Tuning a helical minibinder against VIP36

A loop tyrosine, offering both an aromatic face and a hydroxyl, marks this site on the L-type lectin-like domain of mouse vesicular integral-membrane protein VIP36. The 63-residue binder meets it and the surrounding surface with two helices. None of these binders has been made or tested, so structures and binding effects alike are predictions.

Target: EHLKREHSLIKPYQGVGSSSMPLWDFQGSTMLTSQYVRLTPDERSKEGSIWNHQPCFLKDWEMHVHFKVHGTGKKNLHGDGIALWYTRDRLVPGPVFGSKDNFHGLAIFLDTYPNDETTERVFPYISVMVNNGSLSYDHSKDGRWSELAGCTADFRNRDHDTFLAVRYSRGRLTVMTDLEDKNEWKNCIDITGVRLPTGYYFGASAGTGDLSDNHDIISIKLFQL

Starting binder: MEKLLRRILILSQKAHPRSRKLIKEALKNGIISEEEKEDLQDIADDIHEAVEKIGFAQLRKLQ

The predicted pose of the binder on its target:
Amino acid sequence: EHLKREHSLIKPYQGVGSSSMPLWDFQGSTMLTSQYVRLTPDERSKEGSIWNHQPCFLKDWEMHVHFKVHGTGKKNLHGDGIALWYTRDRLVPGPVFGSKDNFHGLAIFLDTYPNDETTERVFPYISVMVNNGSLSYDHSKDGRWSELAGCTADFRNRDHDTFLAVRYSRGRLTVMTDLEDKNEWKNCIDITGVRLPTGYYFGASAGTGDLSDNHDIISIKLFQL
Amino acid sequence: MEKLLRRILILSQKAHPRSRKLIKEALKNGIISEEEKEDLQDIADDIHEAVEKIGFAQLRKLQ
Repeated sequence: EHLKREHSLIKPYQGVGSSSMPLWDFQGSTMLTSQYVRLTPDERSKEGSIWNHQPCFLKDWEMHVHFKVHGTGKKNLHGDGIALWYTRDRLVPGPVFGSKDNFHGLAIFLDTYPNDETTERVFPYISVMVNNGSLSYDHSKDGRWSELAGCTADFRNRDHDTFLAVRYSRGRLTVMTDLEDKNEWKNCIDITGVRLPTGYYFGASAGTGDLSDNHDIISIKLFQL
Repeated sequence: MEKLLRRILILSQKAHPRSRKLIKEALKNGIISEEEKEDLQDIADDIHEAVEKIGFAQLRKLQ
């Protein structure tokens, strides 16, 4: 288990000049502070993303994301969520949590609000989508038809740090959460038969519509397994 | 008991987007004022938040 700094996003994010993030590009409403990256503010109709410069050629990896989704809930309650990416294309804005549809690779959606009136999910909900470019993400159905697996996860507006771990090794994809301030990983998703090429890019994005939250990334730590 | 709490959360979460949609349509069609729309949305939002707060607090106790 080795930290790969070239694929990691570690504070501080502001420094002398504008070069405090030489390994990551960002776009849209993304705002940097010294302590976190805000993909969107708690405002309607925003989108933002941050993307690693370097393609990842590791066959086996584990990503730890320290994030925060929070808002006051007064005017715009909450929505839509954060997407974590491992995809062929980077820095293309679009309708899928601030990024392009019909992507090649892996998406992990941290979805805070149901748009599907027939849903049997409890939100917030974490789900996985793997795509070879042929699938569209249907936001009106909260991605139900393209989901490989998912779990309910109470990650919004917590009074303590929240973490996500995504592990990919030999076709097995595992997603774990640490949401209860216990410094322990809880299983969310564990599936096999997931084939991901090397040479894709890590990224994170968020979007808001009529409903909004602050969508923050505090750090991303990528480990070689 | 987890099953019942989950059913309560699902019902509330399904109802909220429907309520906001209908309130917006009522405003668009001139049935209610902007002030009435904001009041109704505030009530709908408050119910949604209360059910989530209570529902997740109880689910955490069950682990």

Binder helix 1 runs across target Tyr113, Glu117, Glu120, Val122 and Phe123, while helix 2 reaches target Leu77, His78, Pro124 and Asp154. Mutations are always in the binder, and each mutant is built on and compared with the parent, the best design so far.

1. Carrying Pro17Lys+His48Leu, the binder forms a predicted interaction that roughly matches the parent's. Lys17 keeps proline's packing on target Tyr113, adds a backbone hydrogen bond to it and reaches target Asn115. Leu48 gives up histidine's packing on target Leu77 and hydrogen bond to target His78. Gain and loss may cancel, and the parent stays.

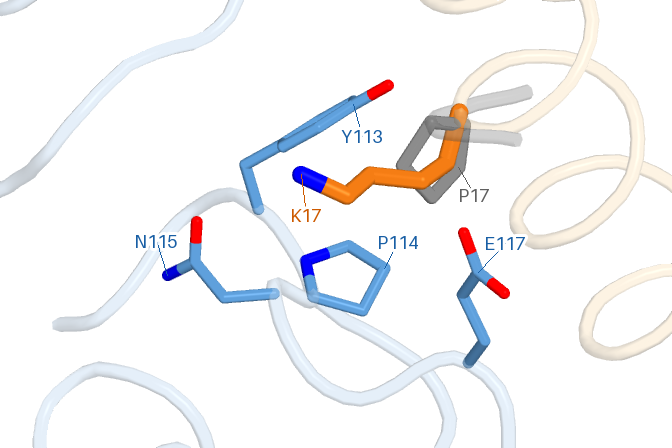
Pro17Lys near target Tyr113, Asn115 and Glu117, with the old side chain gray, the new one orange and target residues blue. Each close-up shows one of several predicted models, with close polar atoms joined by dashes; the text follows the consensus of the predictions, so the two can differ.

2. After Ile10Val+Asp45Asn, the binder is predicted to bind far tighter, and becomes the parent. On helix 1, the smaller Val10 keeps touching target Glu120 but leaves target Val122. On helix 2, Asn45 still lies against target Leu77 and gains a hydrogen bond to the target Lys74 backbone. An amide can donate a hydrogen bond where aspartate cannot, a plausible benefit, though neither mutation is isolated.

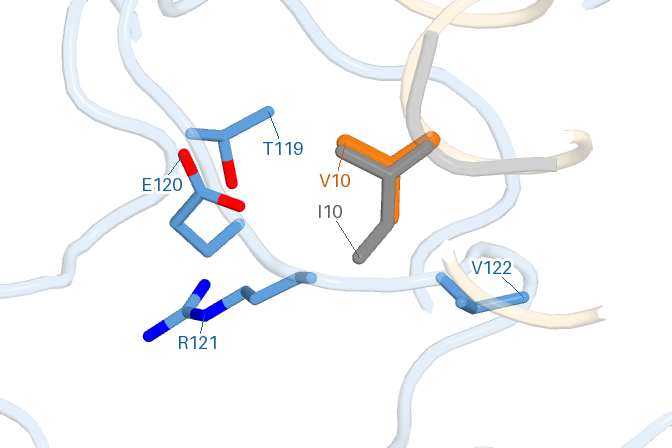
Ile10Val beside target Glu120 and Val122.

3. The binder bearing Leu22Ala+Asp42Ala probably engages the target less tightly in the model, and is dropped. Position 22 makes no lasting target contact either way, and Asp42 only grazed target Lys74. Binder Asp46 loses its salt bridge to that lysine, but the contacts offer little firm explanation.

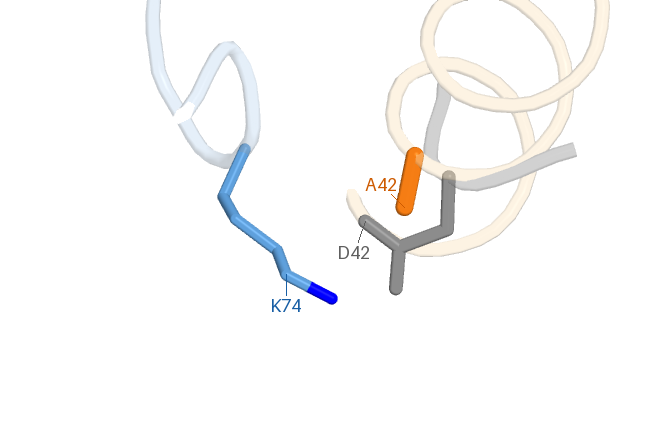
Asp42Ala beside target Lys74.

4. When introduced into the parent, Arg6Gly+Val10His+Lys14Arg+His48Lys severely impairs predicted binding. The old residues touched target Val122, Glu120, Leu77 and His78. The mutant cannot be placed reliably, so its new contacts are unknown. Glycine may loosen helix 1, but blame cannot be assigned.

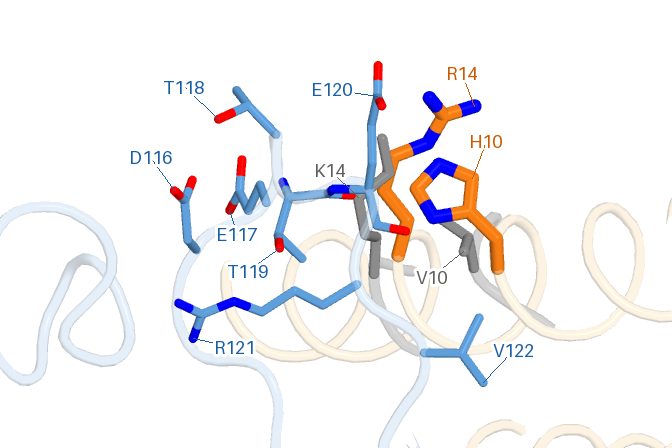
Val10His and Lys14Arg along the target stretch from Asp116 to Val122.

5. Under Arg6Val+Val10Trp, the interface is expected to become much weaker. Val6 hardly reaches target Val122, where the long arginine rested. Trp10 keeps contact with target Glu120 and hydrogen-bonds to the target Thr119 backbone, but binder Lys14 loses its salt bridge to that glutamate. The indole may be too bulky for this loop.

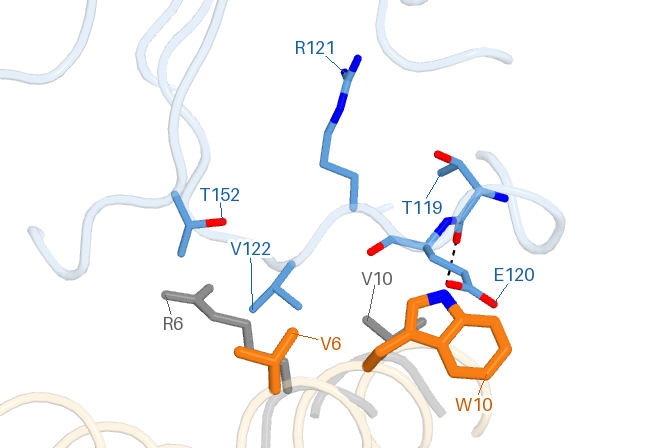
Val10Trp and Arg6Val near target Thr119, Glu120 and Val122.

6. Let's talk about Gln13Trp+Lys14Gln+Arg20Ile+Glu52Tyr. It badly hurts predicted binding. Trp13 retains the hydrogen bond to the target Phe123 backbone and covers more surface, while Tyr52 swaps a hydrogen bond with target His78 for one with target Asp154. However, positions 14 and 20 lose their salt bridges to target Glu120 and Asp210, and binder Asn45 leaves target Lys74 and Leu77. Extra aromatic packing apparently cannot compensate.

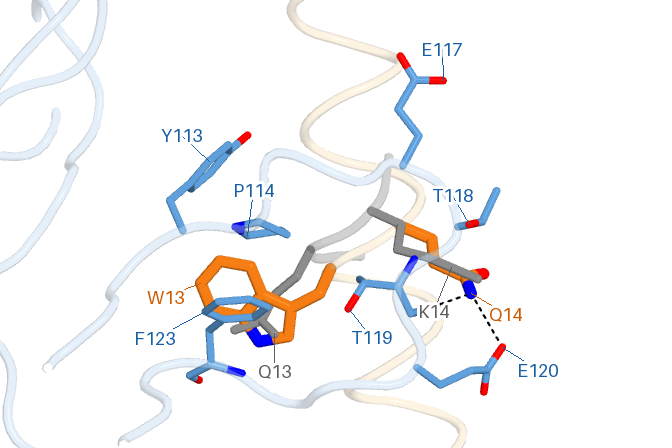
Gln13Trp and Lys14Gln near target Tyr113, Glu120 and Phe123.

7. Carrying Gln13Asn+His16Phe+Glu52Tyr+Gln63Phe, the binder forms a far weaker predicted interaction than the parent does. Binder Gln13, His16 and Glu52 hydrogen-bonded to target Phe123, Tyr113 and His78, respectively, while the terminal Gln63 merely brushed target Lys186. No trustworthy arrangement emerges for the mutant. Asn13 may be too short for its bond, and Phe16 lacks histidine's polar nitrogens.

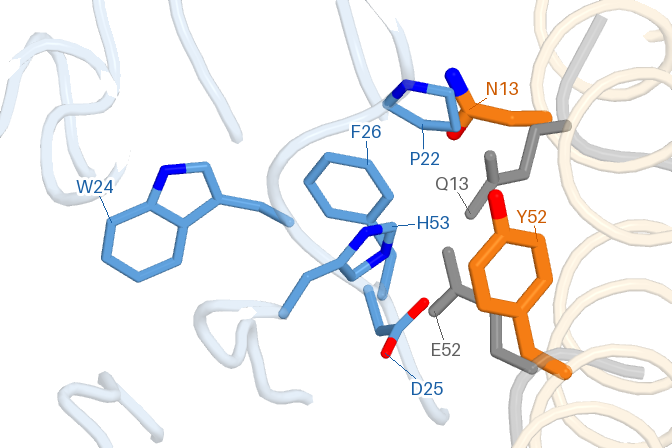
Gln13Asn and Glu52Tyr, with the old binder overlaid on the new pose, near target Trp24, Phe26 and His53.

8. After Asp46Gln+His48Gly+Phe56Asn+Arg60Tyr, the binder is expected to bind more loosely. Phe56 covered target Val122, Phe123, Pro124, Thr152 and Asp154, whereas the small, polar Asn56 only skims the last. Positions 46 and 60 lose salt bridges to target Lys74 and Asp154, and Gly48 loses the bond to target His78. Helix 2 seems to surrender much of its grip.

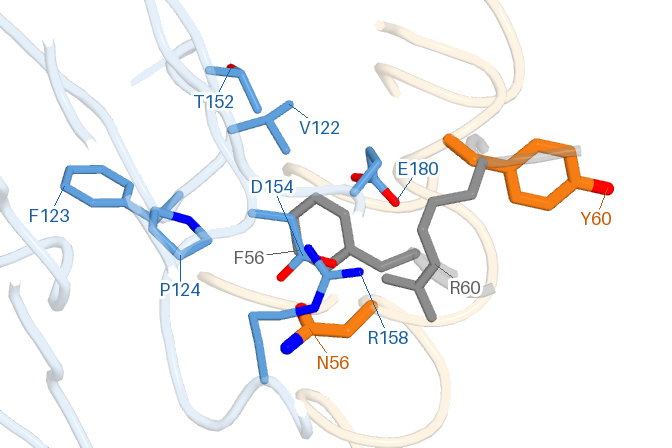
Phe56Asn and Arg60Tyr near target Pro124, Asp154 and Arg158.

9. The binder bearing Lys21His+Asp46Trp is predicted to engage the target about as tightly as the parent, which stays. Salt bridges to target Glu117 and Lys74 disappear, and neither new residue finds a stable partner. Those bridges seem dispensable, as charge pairs exposed to water often are.

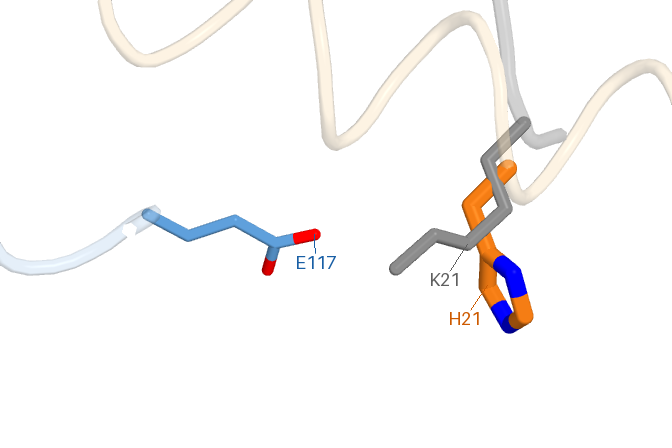
Lys21His beside target Glu117.

10. When introduced into the parent, Val10Ile+Ile23Ala+Asn45Asp+His48Lys greatly impairs computed binding. Ile10 regains target Val122, but Asp45 trades the bond to the target Lys74 backbone for a backbone bond to target Asn76. Lys48 still bonds to target His78 but loses target Leu77. Position 23 is off the interface, so any effect there is presumably through the fold.

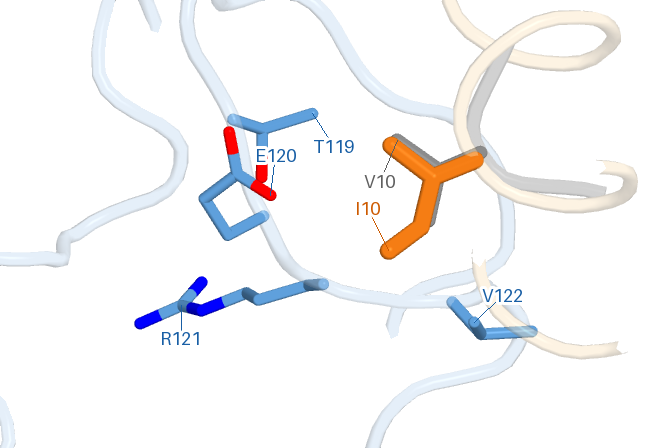
Val10Ile beside target Glu120 and Val122.

11. Under Lys14Asn+Pro17Lys, the modelled interface becomes neither clearly stronger nor weaker, and the parent stays. Asn14 exchanges the salt bridge with target Glu120 for a hydrogen bond to the target Glu117 backbone. Lys17 extends beyond target Tyr113 to target Asn115 and Glu117. It looks like an even trade.

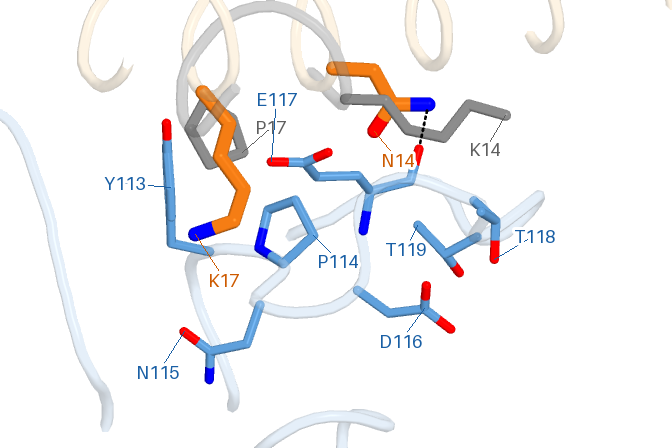
Pro17Lys and Lys14Asn near target Tyr113, Asn115 and Glu117.

12. Let's talk about His48Lys+Gly55Val. It hurts predicted binding. Lys48 loses histidine's contacts with target Leu77 and His78, and nearby binder Asn45 lets go of target Lys74 and Leu77. Position 55 stays out of contact. A flexible cation is probably a poor substitute for a ring here, although Val55 could also disturb the helix.

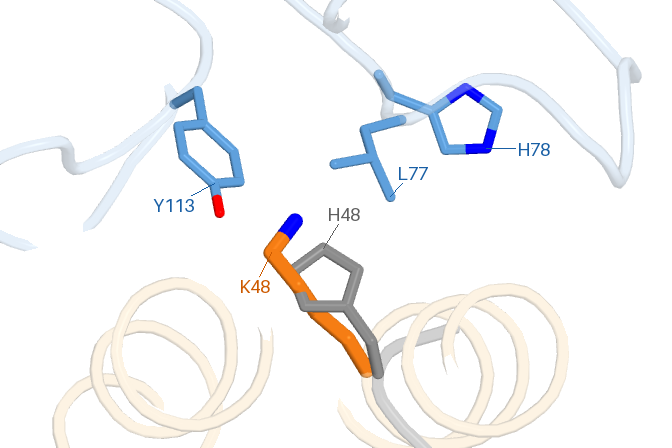
His48Lys near target Leu77, His78 and Tyr113.

13. Carrying Pro17Ile+Asp46Glu, the binder forms a stronger predicted interaction, and becomes the parent. Where proline rested on target Tyr113, Ile17 also covers target Pro114 and Glu117, and binder Gln13 gains a bond to the target Arg121 backbone. Glu46 only brushes target Lys74, losing the salt bridge. Broader nonpolar packing at 17 is the likelier cause, though it is not tested alone.

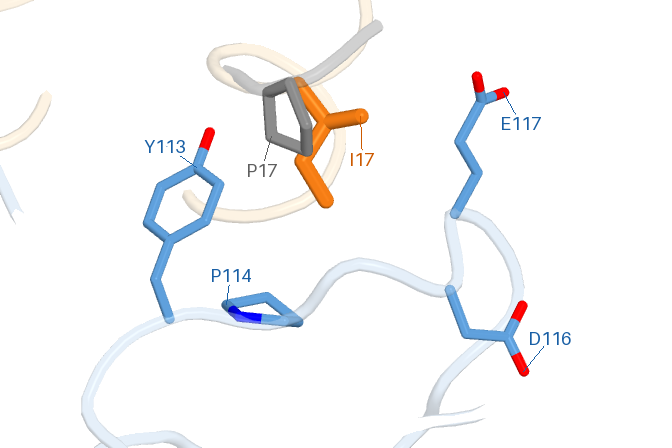
Pro17Ile near target Tyr113, Pro114 and Glu117.

14. After Val10Ile+Ile17Arg+Glu36Gln+Gly55Leu, the binder is expected to bind much as before, so the parent stays. Arg17 loses target Pro114 but forms a salt bridge with target Glu117 and hydrogen bonds to target Tyr113 and Asn115. Ile10 adds target Arg121 and Val122, while positions 36 and 55 remain off the interface. Ile10 seems tolerated, which suggests that position 45 matters more in mutants 2 and 10.

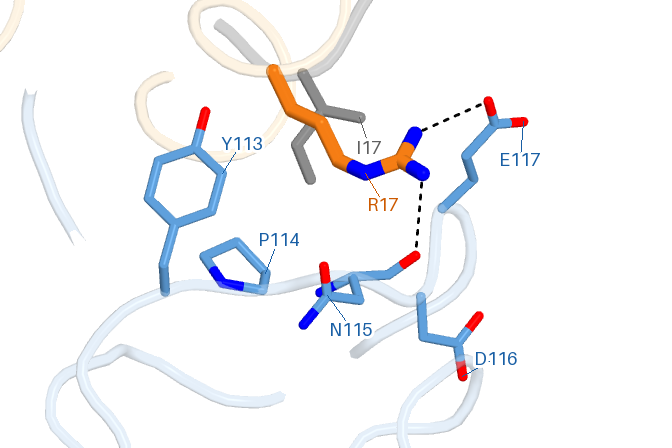
Ile17Arg near target Tyr113, Asn115 and Glu117.

15. The binder bearing Asn29Asp+His48Tyr+Val51Thr+Gln58Glu is predicted to engage the target slightly more tightly, and becomes the parent. His48 had only marginal contact with target His78 by this stage, whereas Tyr48 lies against target Leu77, His78 and Tyr113. The other mutated positions make no persistent contact, so the larger ring plausibly supplies the small gain.

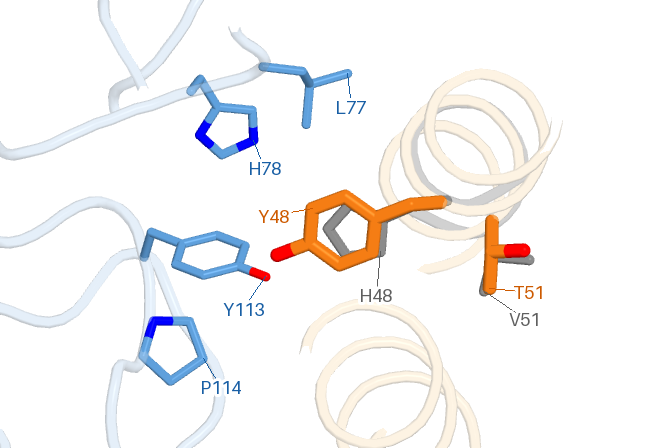
His48Tyr and Val51Thr near target Leu77, His78 and Tyr113.

16. When introduced into the parent, Val10Tyr+Glu52Met impairs predicted binding, and is dropped. Tyr10 reaches only target Glu120, as valine did, and Met52 stays as peripheral as glutamate was. Binder Arg6 leaves target Val122, and binder Arg7 and Arg20 lose salt bridges to target Glu120 and Asp210. Bulk at 10 may again be shifting helix 1.

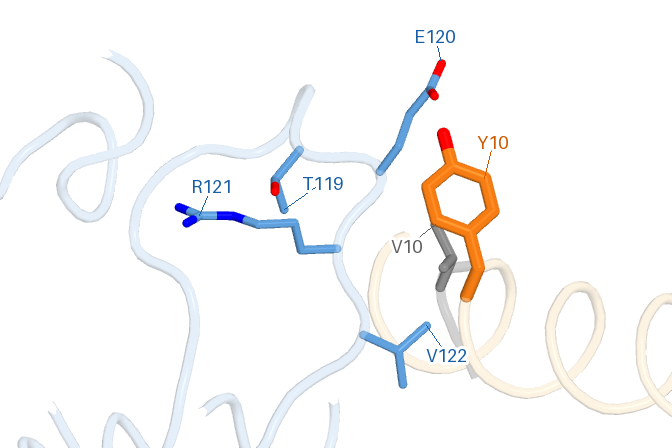
Val10Tyr beside target Glu120 and Val122.

The best design is mutant 15, predicted to bind far better than the start, with a confidently modelled interface. It carries Ile10Val+Pro17Ile+Asn29Asp+Asp45Asn+Asp46Glu+His48Tyr+Val51Thr+Gln58Glu.

Final binder: MEKLLRRILVLSQKAHIRSRKLIKEALKDGIISEEEKEDLQDIANEIYEATEKIGFAELRKLQ

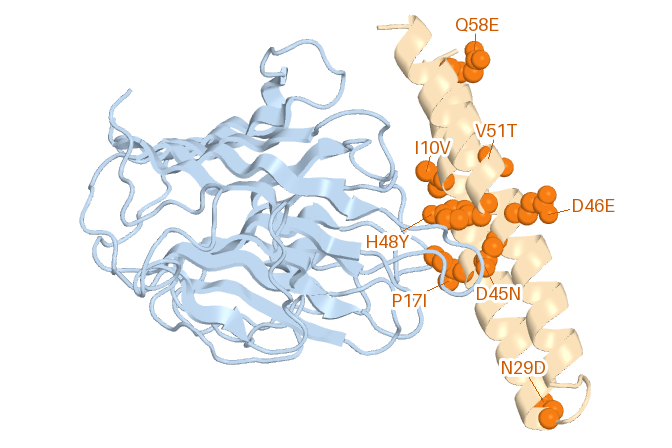
The final complex, with the target pale blue, the binder pale orange and side chains that differ from the start as orange spheres.

So what does this target want? On binder helix 1, the predictions favor a compact aliphatic residue at 10 beside target Glu120, and isoleucine at 17 over target Tyr113 and Pro114, with arginine apparently an alternative. The best models also keep Gln13 bonding to the target backbone, His16 bonding to target Tyr113, Arg6 on target Val122 and Arg20 paired with target Asp210.

On binder helix 2, they favor a neutral amide at 45 for the target Lys74 backbone, a ring at 48 against target Leu77 and His78, Phe56 on the patch around target Pro124, and Arg60 opposite target Asp154. Binder positions 21 and 46 look permissive. Since mutations always come in groups, these assignments are inferences, but the predictions argue against aromatics at 10, lysine at 48, aspartate at 45, and adding bulk at the expense of several polar contacts.